Researcher: The target is nucleoid-associated protein EDD63_11164 from Erysipelotrichaceae: MDLNALMKQAQKMQKDMAKQENELKEKQYVSSVGGGVVEITMNGAFEVVSVFIKDEVLDQDNQGMIEELVQMAMNDVLKQATEEKEAAMASLTGGMKIPGM

The starting binder is a nanobody: QVQLQESGGGLVQAGGSLRLSCAASGRTDSIFLYGWYRQAPGKEREFVATIQNGGATNYADSVKGRFTISRDNAKNTVYLQMNSLKPEDTAVYYCAANAGEHVSVNVDDEESYNYWGQGTQVTVSS

This is the structural model for those sequences.
């Protein structure tokens, strides 16, 4: 077993993991609720990219409905971004948990 | 039900431009996401661009700055303006859509689209 080859293999793996992590951060997820009344987009770095609310529902009588749909869309998109990150990290580590977690 | 029909494909010289159209019909009020995909001979189908109901867009790195996706809500039509075309852009271009009341998806994942058009051929000559 060539120790030098093992070290190069480990360095390549570390570089590939860093690249994969950056690619995950660029992924975009969208949740659309209420038949398109509220639409929220989040990236893999857990930043909200956009929020859209249909103009037709912007009325004070609809405040409660809009608040509920925003909560639902936000939780949905956060759940999806979280689950996709966890699945990608699990695939990358062969199912091993990250030390300290 | 949603139906999608592409048009605007053809033969163009490198450096030229084309605009593809995708007319949607049926239950178009439920569409929140449109996408363009392409498949070159011998290759897997790949993501090109997407536009959400609220106007947010996303592009594959290979087309950023050259292609623009847009939509005309009055016509239920999505467009792909393709500028600075290269021979590598030669492919069948497919329009895709996601329609549903409650949907949470990754916008550049092919599995996120449940409706597809028949495709239109774009050929870029050198």
């Amino acid at each position: 077993m060539d120790l030098n080859a093992l070290m190069k293999q480990a360095q390549k793996m570390q570089k590939d993991m860093a690249k994969q992590e950056n690619e995950l951060k660029e992924k975009q997820y969208v949740s659309s609720v209420g038949g398109g009344v509220v639409e929220i987009t989040m990236n893999g770095a857990f930043e909200v990219v956009s929020v859209f609310i249909k103009d037709e529902v912007l009325d004070q009588d609809n405040q409660g409905m809009i608040e509920e749909l925003v909560q639902m869309a936000m939780n949905d998109v956060l759940k999806q971004a979280t689950e996709e990150k966890e699945a990608a990290m699990a695939s990358l580590t062969g199912g091993m948990k990250i030390p300290g977690m | 039900q949603v139906q999608l029909q592409e048009s605007g494909g053809g033969l163009v010289q490198a450096g030229g431009s084309l605009r593809l159209s995708c007319a949607a019909s049926g239950r178009t009020d439920s569409i929140f996401l449109y996408g363009w995909y392409r498949q070159a001979p011998g290759k897997e189908r790949e993501f090109v661009a997407t536009i959400q109901n609220g106007g947010a867009t996303n592009y594959a790195d290979s087309v950023k700055g050259r292609f623009t996706i847009s939509r005309d809500n009055a016509k239920n039509t999505v467009y792909l303006q393709m500028n600075s075309l290269k021979p590598e852009d030669t492919a069948v271009y497919y329009c895709a859509a996601n329609a549903g009341e409650h949907v949470s998806v990754n916008v550049d994942d092919e599995e996120s689209y449940n409706y597809w058009g028949q495709g239109t051929q774009v050929t870029v000559s050198s």

Where do they meet?

Modeller: All the structures and outcomes here are computed, not measured. Numbering runs sequentially along each chain, with no antibody scheme. The binder's CDR3 loop lies along a target strand, its Val103, Val105 and Val107 making backbone hydrogen bonds with target Ser32, Val30 and Gln28. Binder His102 reaches Met72 and Asp76 on a target helix. CDR1 rests on target Val30 and Ser32, while CDR2 hydrogen-bonds to target Glu39 and Thr41.

Researcher: The first step edits binder glutamine 52 to isoleucine, asparagine 53 to aspartate and serine 104 to phenylalanine. What happens?

Modeller: The modelled interaction gets much weaker. The original residues touch target Val30, Thr41, Glu39 and Ser31, but the variant cannot be placed reliably, so the cause is unclear.

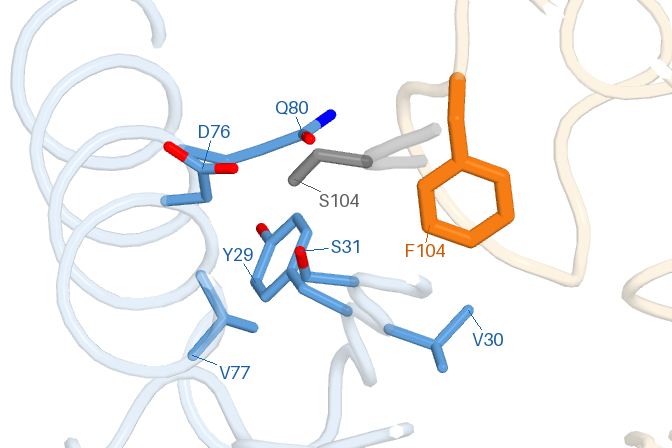
Serine 104 to phenylalanine, overlaid on the earlier pose near target Ser31, Asp76 and Gln80, with the old side chain gray, the new orange and target residues blue. Dashes in these pictures mark polar contacts in a single prediction; a bond that most other predictions lack is treated as absent in the text.

Researcher: What about asparagine 106 to tryptophan and aspartate 108 to serine, in CDR3?

Modeller: Predicted strength is about the same, so the start remains the current lead. Tryptophan keeps the contact with target Tyr29 and adds Lys27, while serine gives up a faint touch on that lysine.

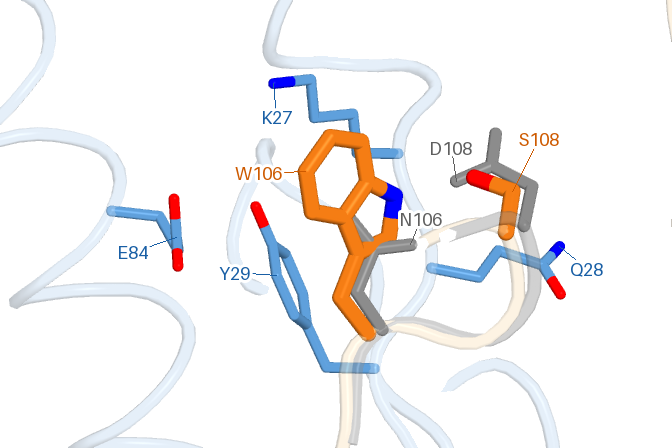
Asparagine 106 to tryptophan and aspartate 108 to serine, near target Lys27 and Tyr29.

Researcher: And phenylalanine 32 to tyrosine with glutamine 52 to isoleucine?

Modeller: That weakens the modelled interaction. Both original residues lie against target Val30. Isoleucine cannot replace glutamine's hydrogen bond to target Thr41, which may matter, though no dependable pose emerges.

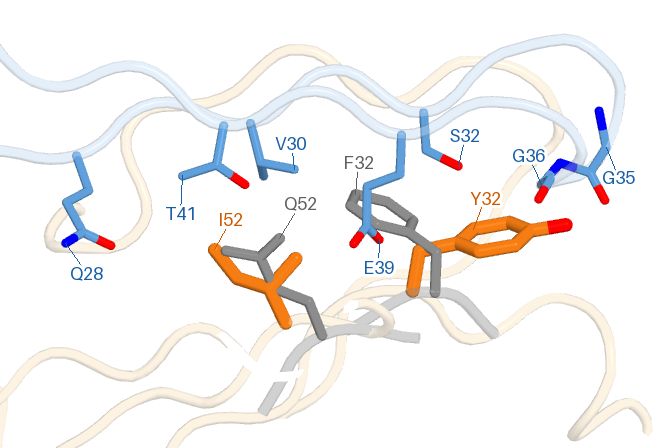
Phenylalanine 32 to tyrosine and glutamine 52 to isoleucine, near target Val30, Ser32 and Thr41.

Researcher: Serine 104 to alanine and asparagine 106 to alanine?

Modeller: The modelled interaction gets stronger, and this becomes the current lead. Binder position 104 shifts from target Ser31 to the helix residues Asp76 and Gln80, while Ala106 still meets target Tyr29. Elsewhere the binder gains hydrogen bonds to target Gln28 and Ser32 and a salt bridge to Lys27, losing a backbone bond to Gly35. Smaller side chains may let CDR3 settle closer.

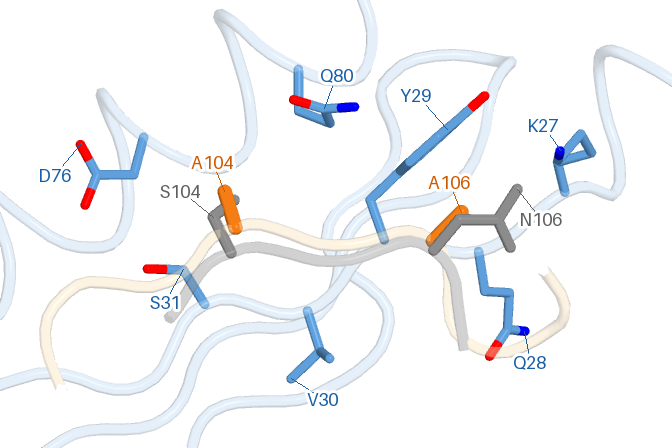
Serine 104 to alanine and asparagine 106 to alanine, near target Tyr29, Asp76 and Gln80.

Researcher: Asparagine 53 to lysine with alanine 106 to tyrosine?

Modeller: A much weaker modelled interaction results. In the current lead, these positions make a backbone bond to target Glu39 and rest on Tyr29. The variant has no trustworthy pose to explain the drop.

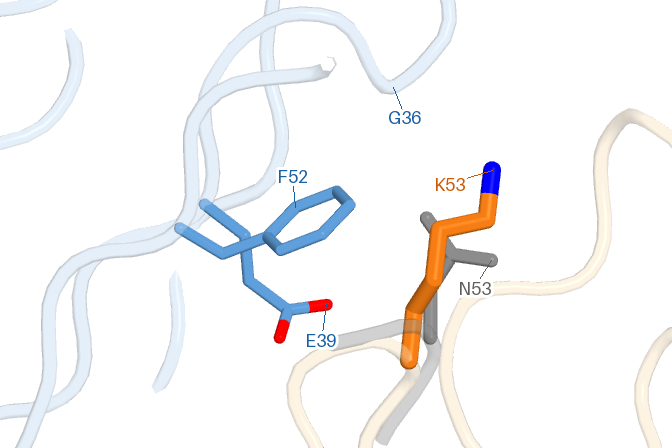
Asparagine 53 to lysine, near target Glu39 and Phe52.

Researcher: How about glutamate 101 to aspartate, valine 107 to threonine and aspartate 109 to asparagine?

Modeller: Together they strengthen the modelled interaction, and all three enter the current lead. Glutamate only grazes the target, whereas the shorter Asp101 packs against target Val33 and hydrogen-bonds to the loop backbone at Gly34 and Gly35. Thr107 keeps its backbone bond to target Gln28 but stops packing against it. Asn109 trades a salt bridge with target Lys27 for hydrogen bonds to Lys27 and Glu84, plausibly relieving repulsion from that glutamate. No single edit can take the credit.

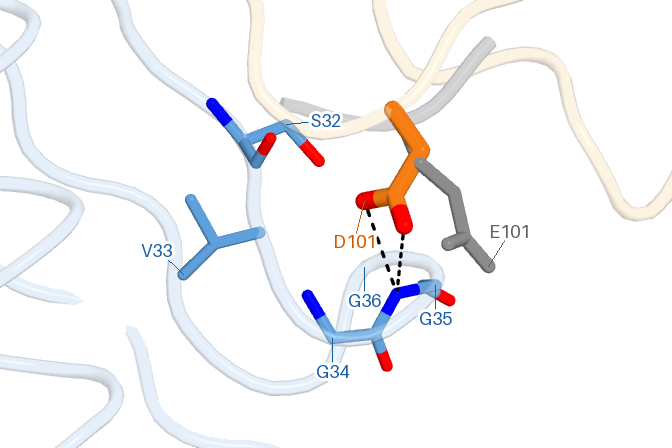
Glutamate 101 to aspartate, near target Val33, Gly34 and Gly35.

Researcher: Aspartate 108 to glutamate and asparagine 109 to tryptophan?

Modeller: The modelled interaction becomes far weaker. Either acid at 108 forms a salt bridge with target Lys27. Tryptophan merely leans on target Glu84, so losing asparagine's hydrogen bonds is the likelier cause.

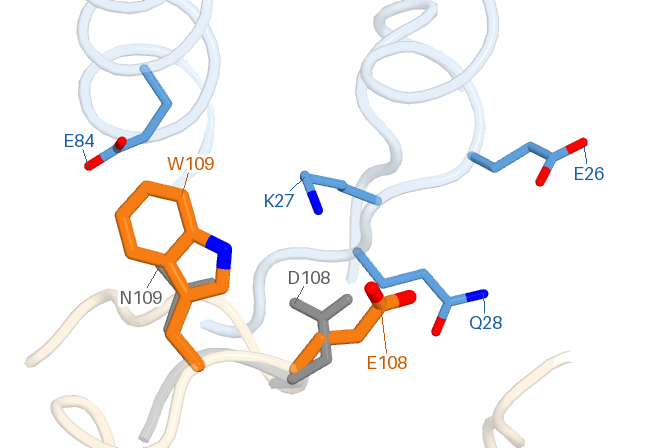
Aspartate 108 to glutamate and asparagine 109 to tryptophan, near target Lys27 and Glu84.

Researcher: The next step combines phenylalanine 32 to asparagine, leucine 33 to tyrosine and valine 103 to isoleucine.

Modeller: It greatly weakens the modelled interaction. In CDR1, Asn32 loses target Val30, though Tyr33 still touches it. Binder Ile103 loses its backbone pairing with target Ser32, and neighbouring bonds to target Ser32, Gly34 and Gly35 disappear too. Both hydrophobic cover and strand pairing seem to suffer.

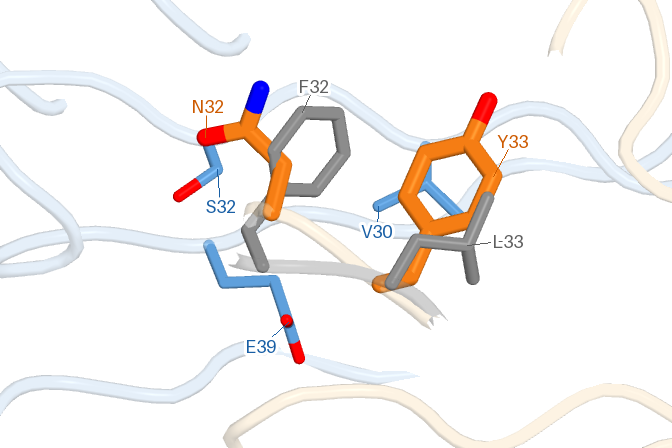
Phenylalanine 32 to asparagine and leucine 33 to tyrosine, near target Val30 and Ser32.

Researcher: Alanine 106 to leucine with threonine 107 to asparagine?

Modeller: The predicted interaction is much weaker. Leu106 takes over the bond to target Gln28 and the packing on Val30, leaving Asn107 without a lasting contact. Binder Ala104 now pairs with target Val30, and His102 of the binder leaves the helix. This suggests that CDR3 slips out of register by one residue.

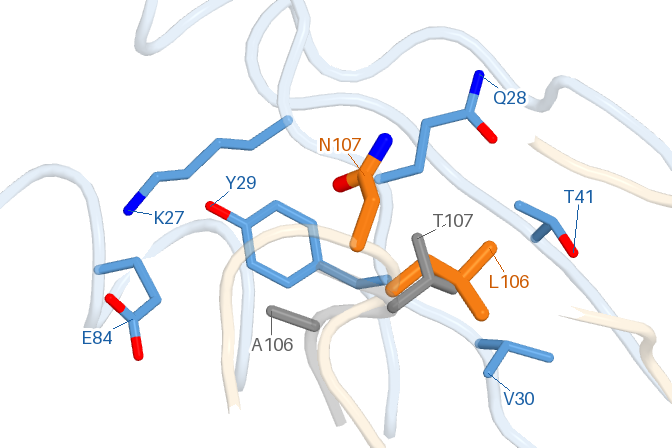
Alanine 106 to leucine and threonine 107 to asparagine, near target Gln28, Tyr29 and Val30.

Researcher: Glycine 54 to phenylalanine and aspartate 101 to lysine?

Modeller: The modelled interaction weakens sharply. Phenylalanine lies against target Glu39, Phe52 and Lys54, but CDR2's backbone bonds to Glu39 go. Binder Lys101 lets go of the target's glycine loop, whose backbone NH groups probably suit an acid better, and binder His102 loses its helix contacts.

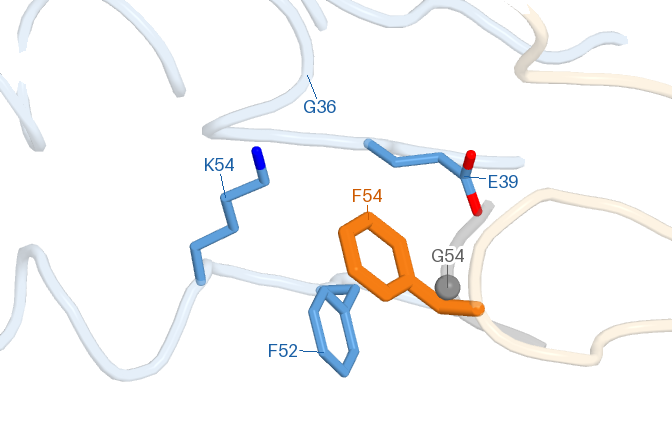
Glycine 54 to phenylalanine, near target Glu39, Phe52 and Lys54.

Researcher: What follows from phenylalanine 32 to tyrosine with histidine 102 to tryptophan?

Modeller: A far weaker modelled interaction. Tyrosine loses target Val30. Tryptophan sits by target Ser31, Ser32 and Gly35, giving up histidine's packing on Val33 and Met72 and its bond to Asp76. Both flanking binder residues lose hydrogen bonds, so the larger ring may not fit between strand and helix.

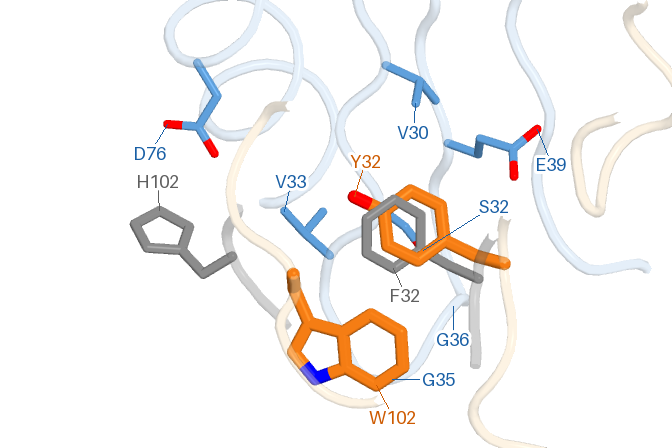
Histidine 102 to tryptophan and phenylalanine 32 to tyrosine, near target Val30, Ser32 and Asp76.

Researcher: Aspartate 101 to glutamate and threonine 107 to valine?

Modeller: The modelled interaction gets weaker. Valine regains packing on target Gln28, but glutamate only brushes target Ser32 and loses the bonds to Gly34 and Gly35. Since the charge is unchanged, side-chain length probably matters at 101.

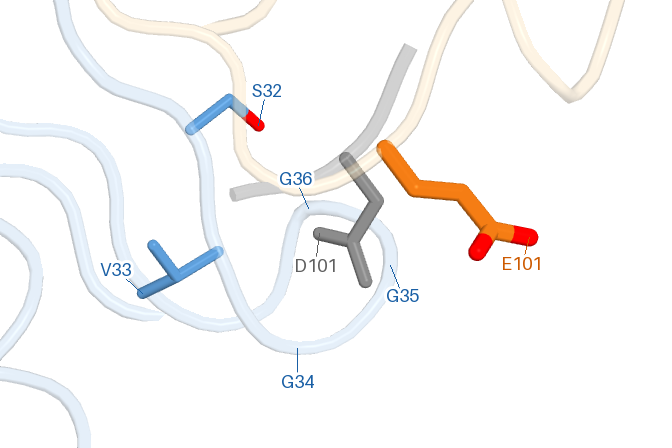
Aspartate 101 to glutamate, near target Ser32, Gly34 and Gly35.

Researcher: Alanine 104 to valine with aspartate 108 to arginine?

Modeller: This pair leaves the modelled interaction much weaker. Valine touches target Ser31, Asp76 and Gln80 just as alanine does, while arginine forfeits the salt bridge to target Lys27. Binder Asp101 also loses its side-chain bonds to the glycine loop. Reversed charge, extra bulk or both could be responsible.

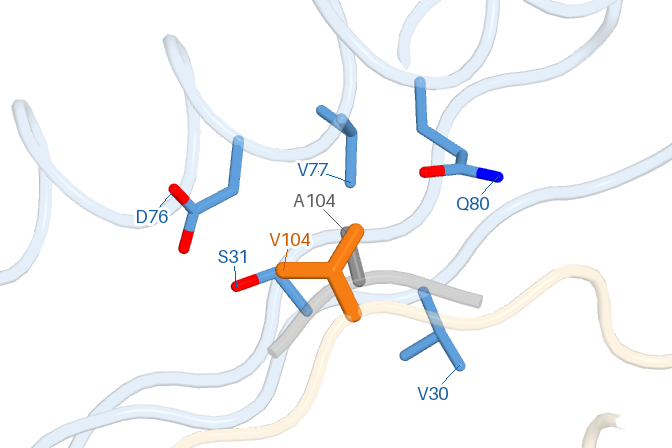
Alanine 104 to valine, near target Ser31, Asp76 and Gln80.

Researcher: In CDR2, glutamine 52 to lysine and threonine 57 to glutamine?

Modeller: The predicted interaction weakens. Lysine still touches target Val30 and Thr41, but exchanges hydrogen bonds to Glu39 and Thr41 for one to Gln28. Binder position 57 loses a marginal contact. Glutamine's amide at 52, able to both donate and accept, may suit this patch better.

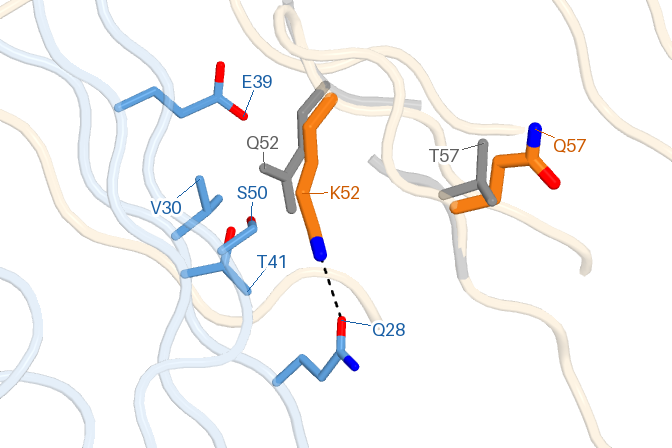
Glutamine 52 to lysine and threonine 57 to glutamine, near target Gln28, Glu39 and Thr41.

Researcher: Glycine 54 to aspartate, aspartate 101 to glycine and aspartate 108 to proline?

Modeller: The modelled interaction is far weaker. The edits remove the acids that hold the target's glycine loop and Lys27, and add one near target Glu39. Any could hurt, but the pose is too uncertain to say.

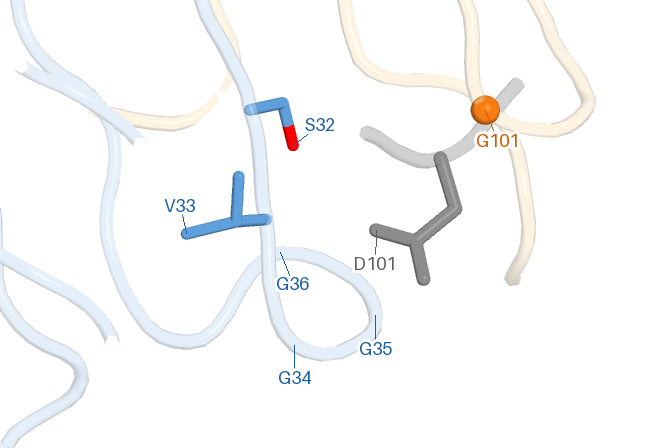
Aspartate 101 to glycine, overlaid on the earlier pose near target Val33, Gly34 and Gly35.

Researcher: Glycine 54 to valine with valine 103 to isoleucine?

Modeller: These weaken the modelled interaction. Val54 contacts target Glu39 and Phe52, but CDR2's backbone bonds to Glu39 vanish. Ile103 only skims the target, without its bond to Ser32. Added bulk appears to cost backbone bonding at both sites.

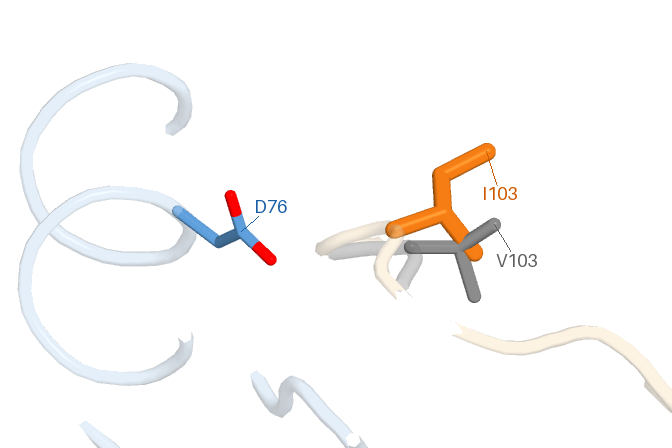
Valine 103 to isoleucine, near target Asp76.

Researcher: Serine 30 to glycine and threonine 107 to valine?

Modeller: The modelled interaction grows stronger, making this the current lead. Valine keeps the backbone bond to target Gln28 and the contact with Val30, and its extra methyl in place of a hydroxyl may explain the added packing on Gln28. Binder position 30, in CDR1, has no stable contact either way, though glycine could act through loop shape.

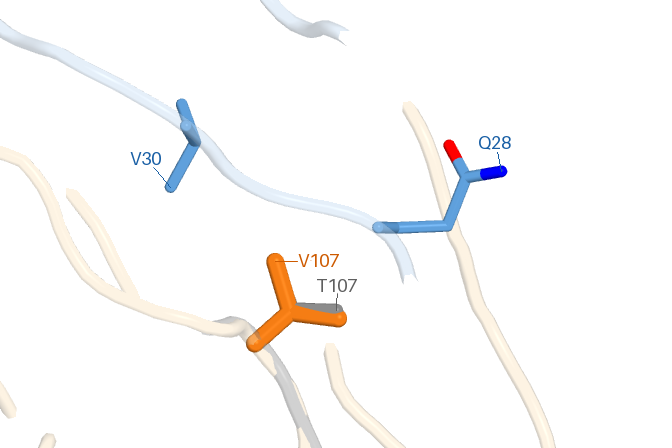
Threonine 107 to valine, near target Gln28 and Val30.

Researcher: Glutamine 52 to threonine with asparagine 58 to aspartate?

Modeller: The modelled interaction comes out weaker. Threonine stays on target Val30 but bonds to Glu39 instead of Thr41, perhaps for lack of reach. Binder position 58 hardly meets target Gln28 in either form. Farther off, binder Asn109 loses its hydrogen bonds and Asp101 its packing on target Val33.

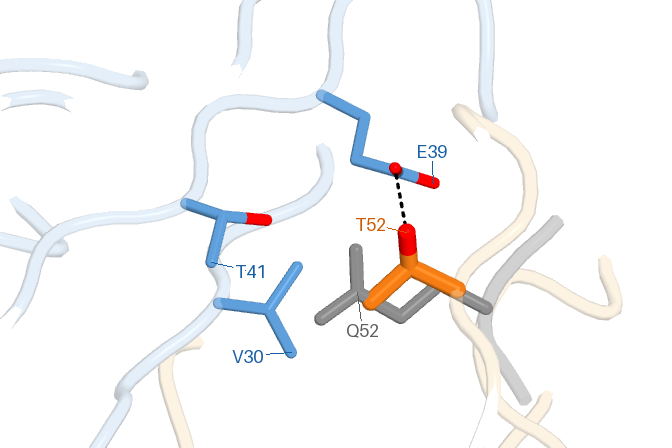
Glutamine 52 to threonine, near target Val30, Glu39 and Thr41.

Researcher: Which design ranks highest overall?

Modeller: The current lead, with this sequence: QVQLQESGGGLVQAGGSLRLSCAASGRTDGIFLYGWYRQAPGKEREFVATIQNGGATNYADSVKGRFTISRDNAKNTVYLQMNSLKPEDTAVYYCAANAGDHVAVAVDNEESYNYWGQGTQVTVSS

Relative to the start, it carries serine 30 to glycine, glutamate 101 to aspartate, serine 104 to alanine, asparagine 106 to alanine and aspartate 109 to asparagine. Its modelled interaction is far stronger, and its interface is predicted with moderate confidence.

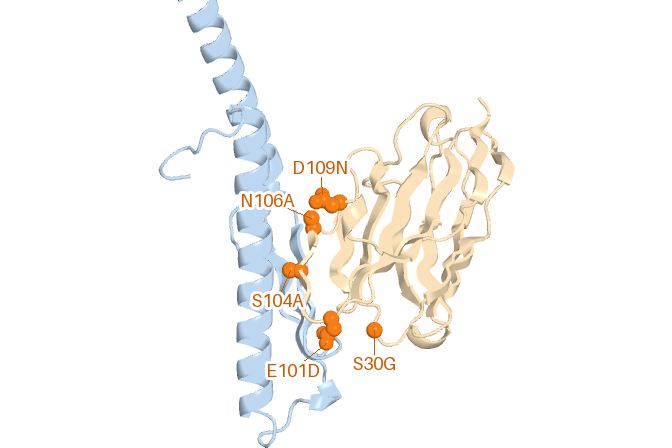
The whole final complex, with the target pale blue, the binder pale orange and side chains that differ from the start as orange spheres.

Researcher: So what does this target want from a binder?

Modeller: The predictions favor a CDR3 paired in register with the target strand from Gln28 to Ser32, using valines at binder positions 103, 105 and 107. They favor a short acid at 101 for the glycine loop, histidine at 102 and a small alanine at 104 against the helix, and aspartate at 108 with a neutral amide at 109 near target Lys27 and Glu84. Alanine suffices at 106, although tryptophan is tolerated in one variant. Outside CDR3, they favor binder Phe32 and Leu33 over target Val30, glutamine at 52 for target Thr41, and glycine at 54 beside target Glu39.

They disfavor extra bulk at binder positions 54, 102, 103, 104 and 109, positive charge at 101 or 108, and new packing that costs backbone hydrogen bonds. Because every step combines edits, each single-position preference remains an inference.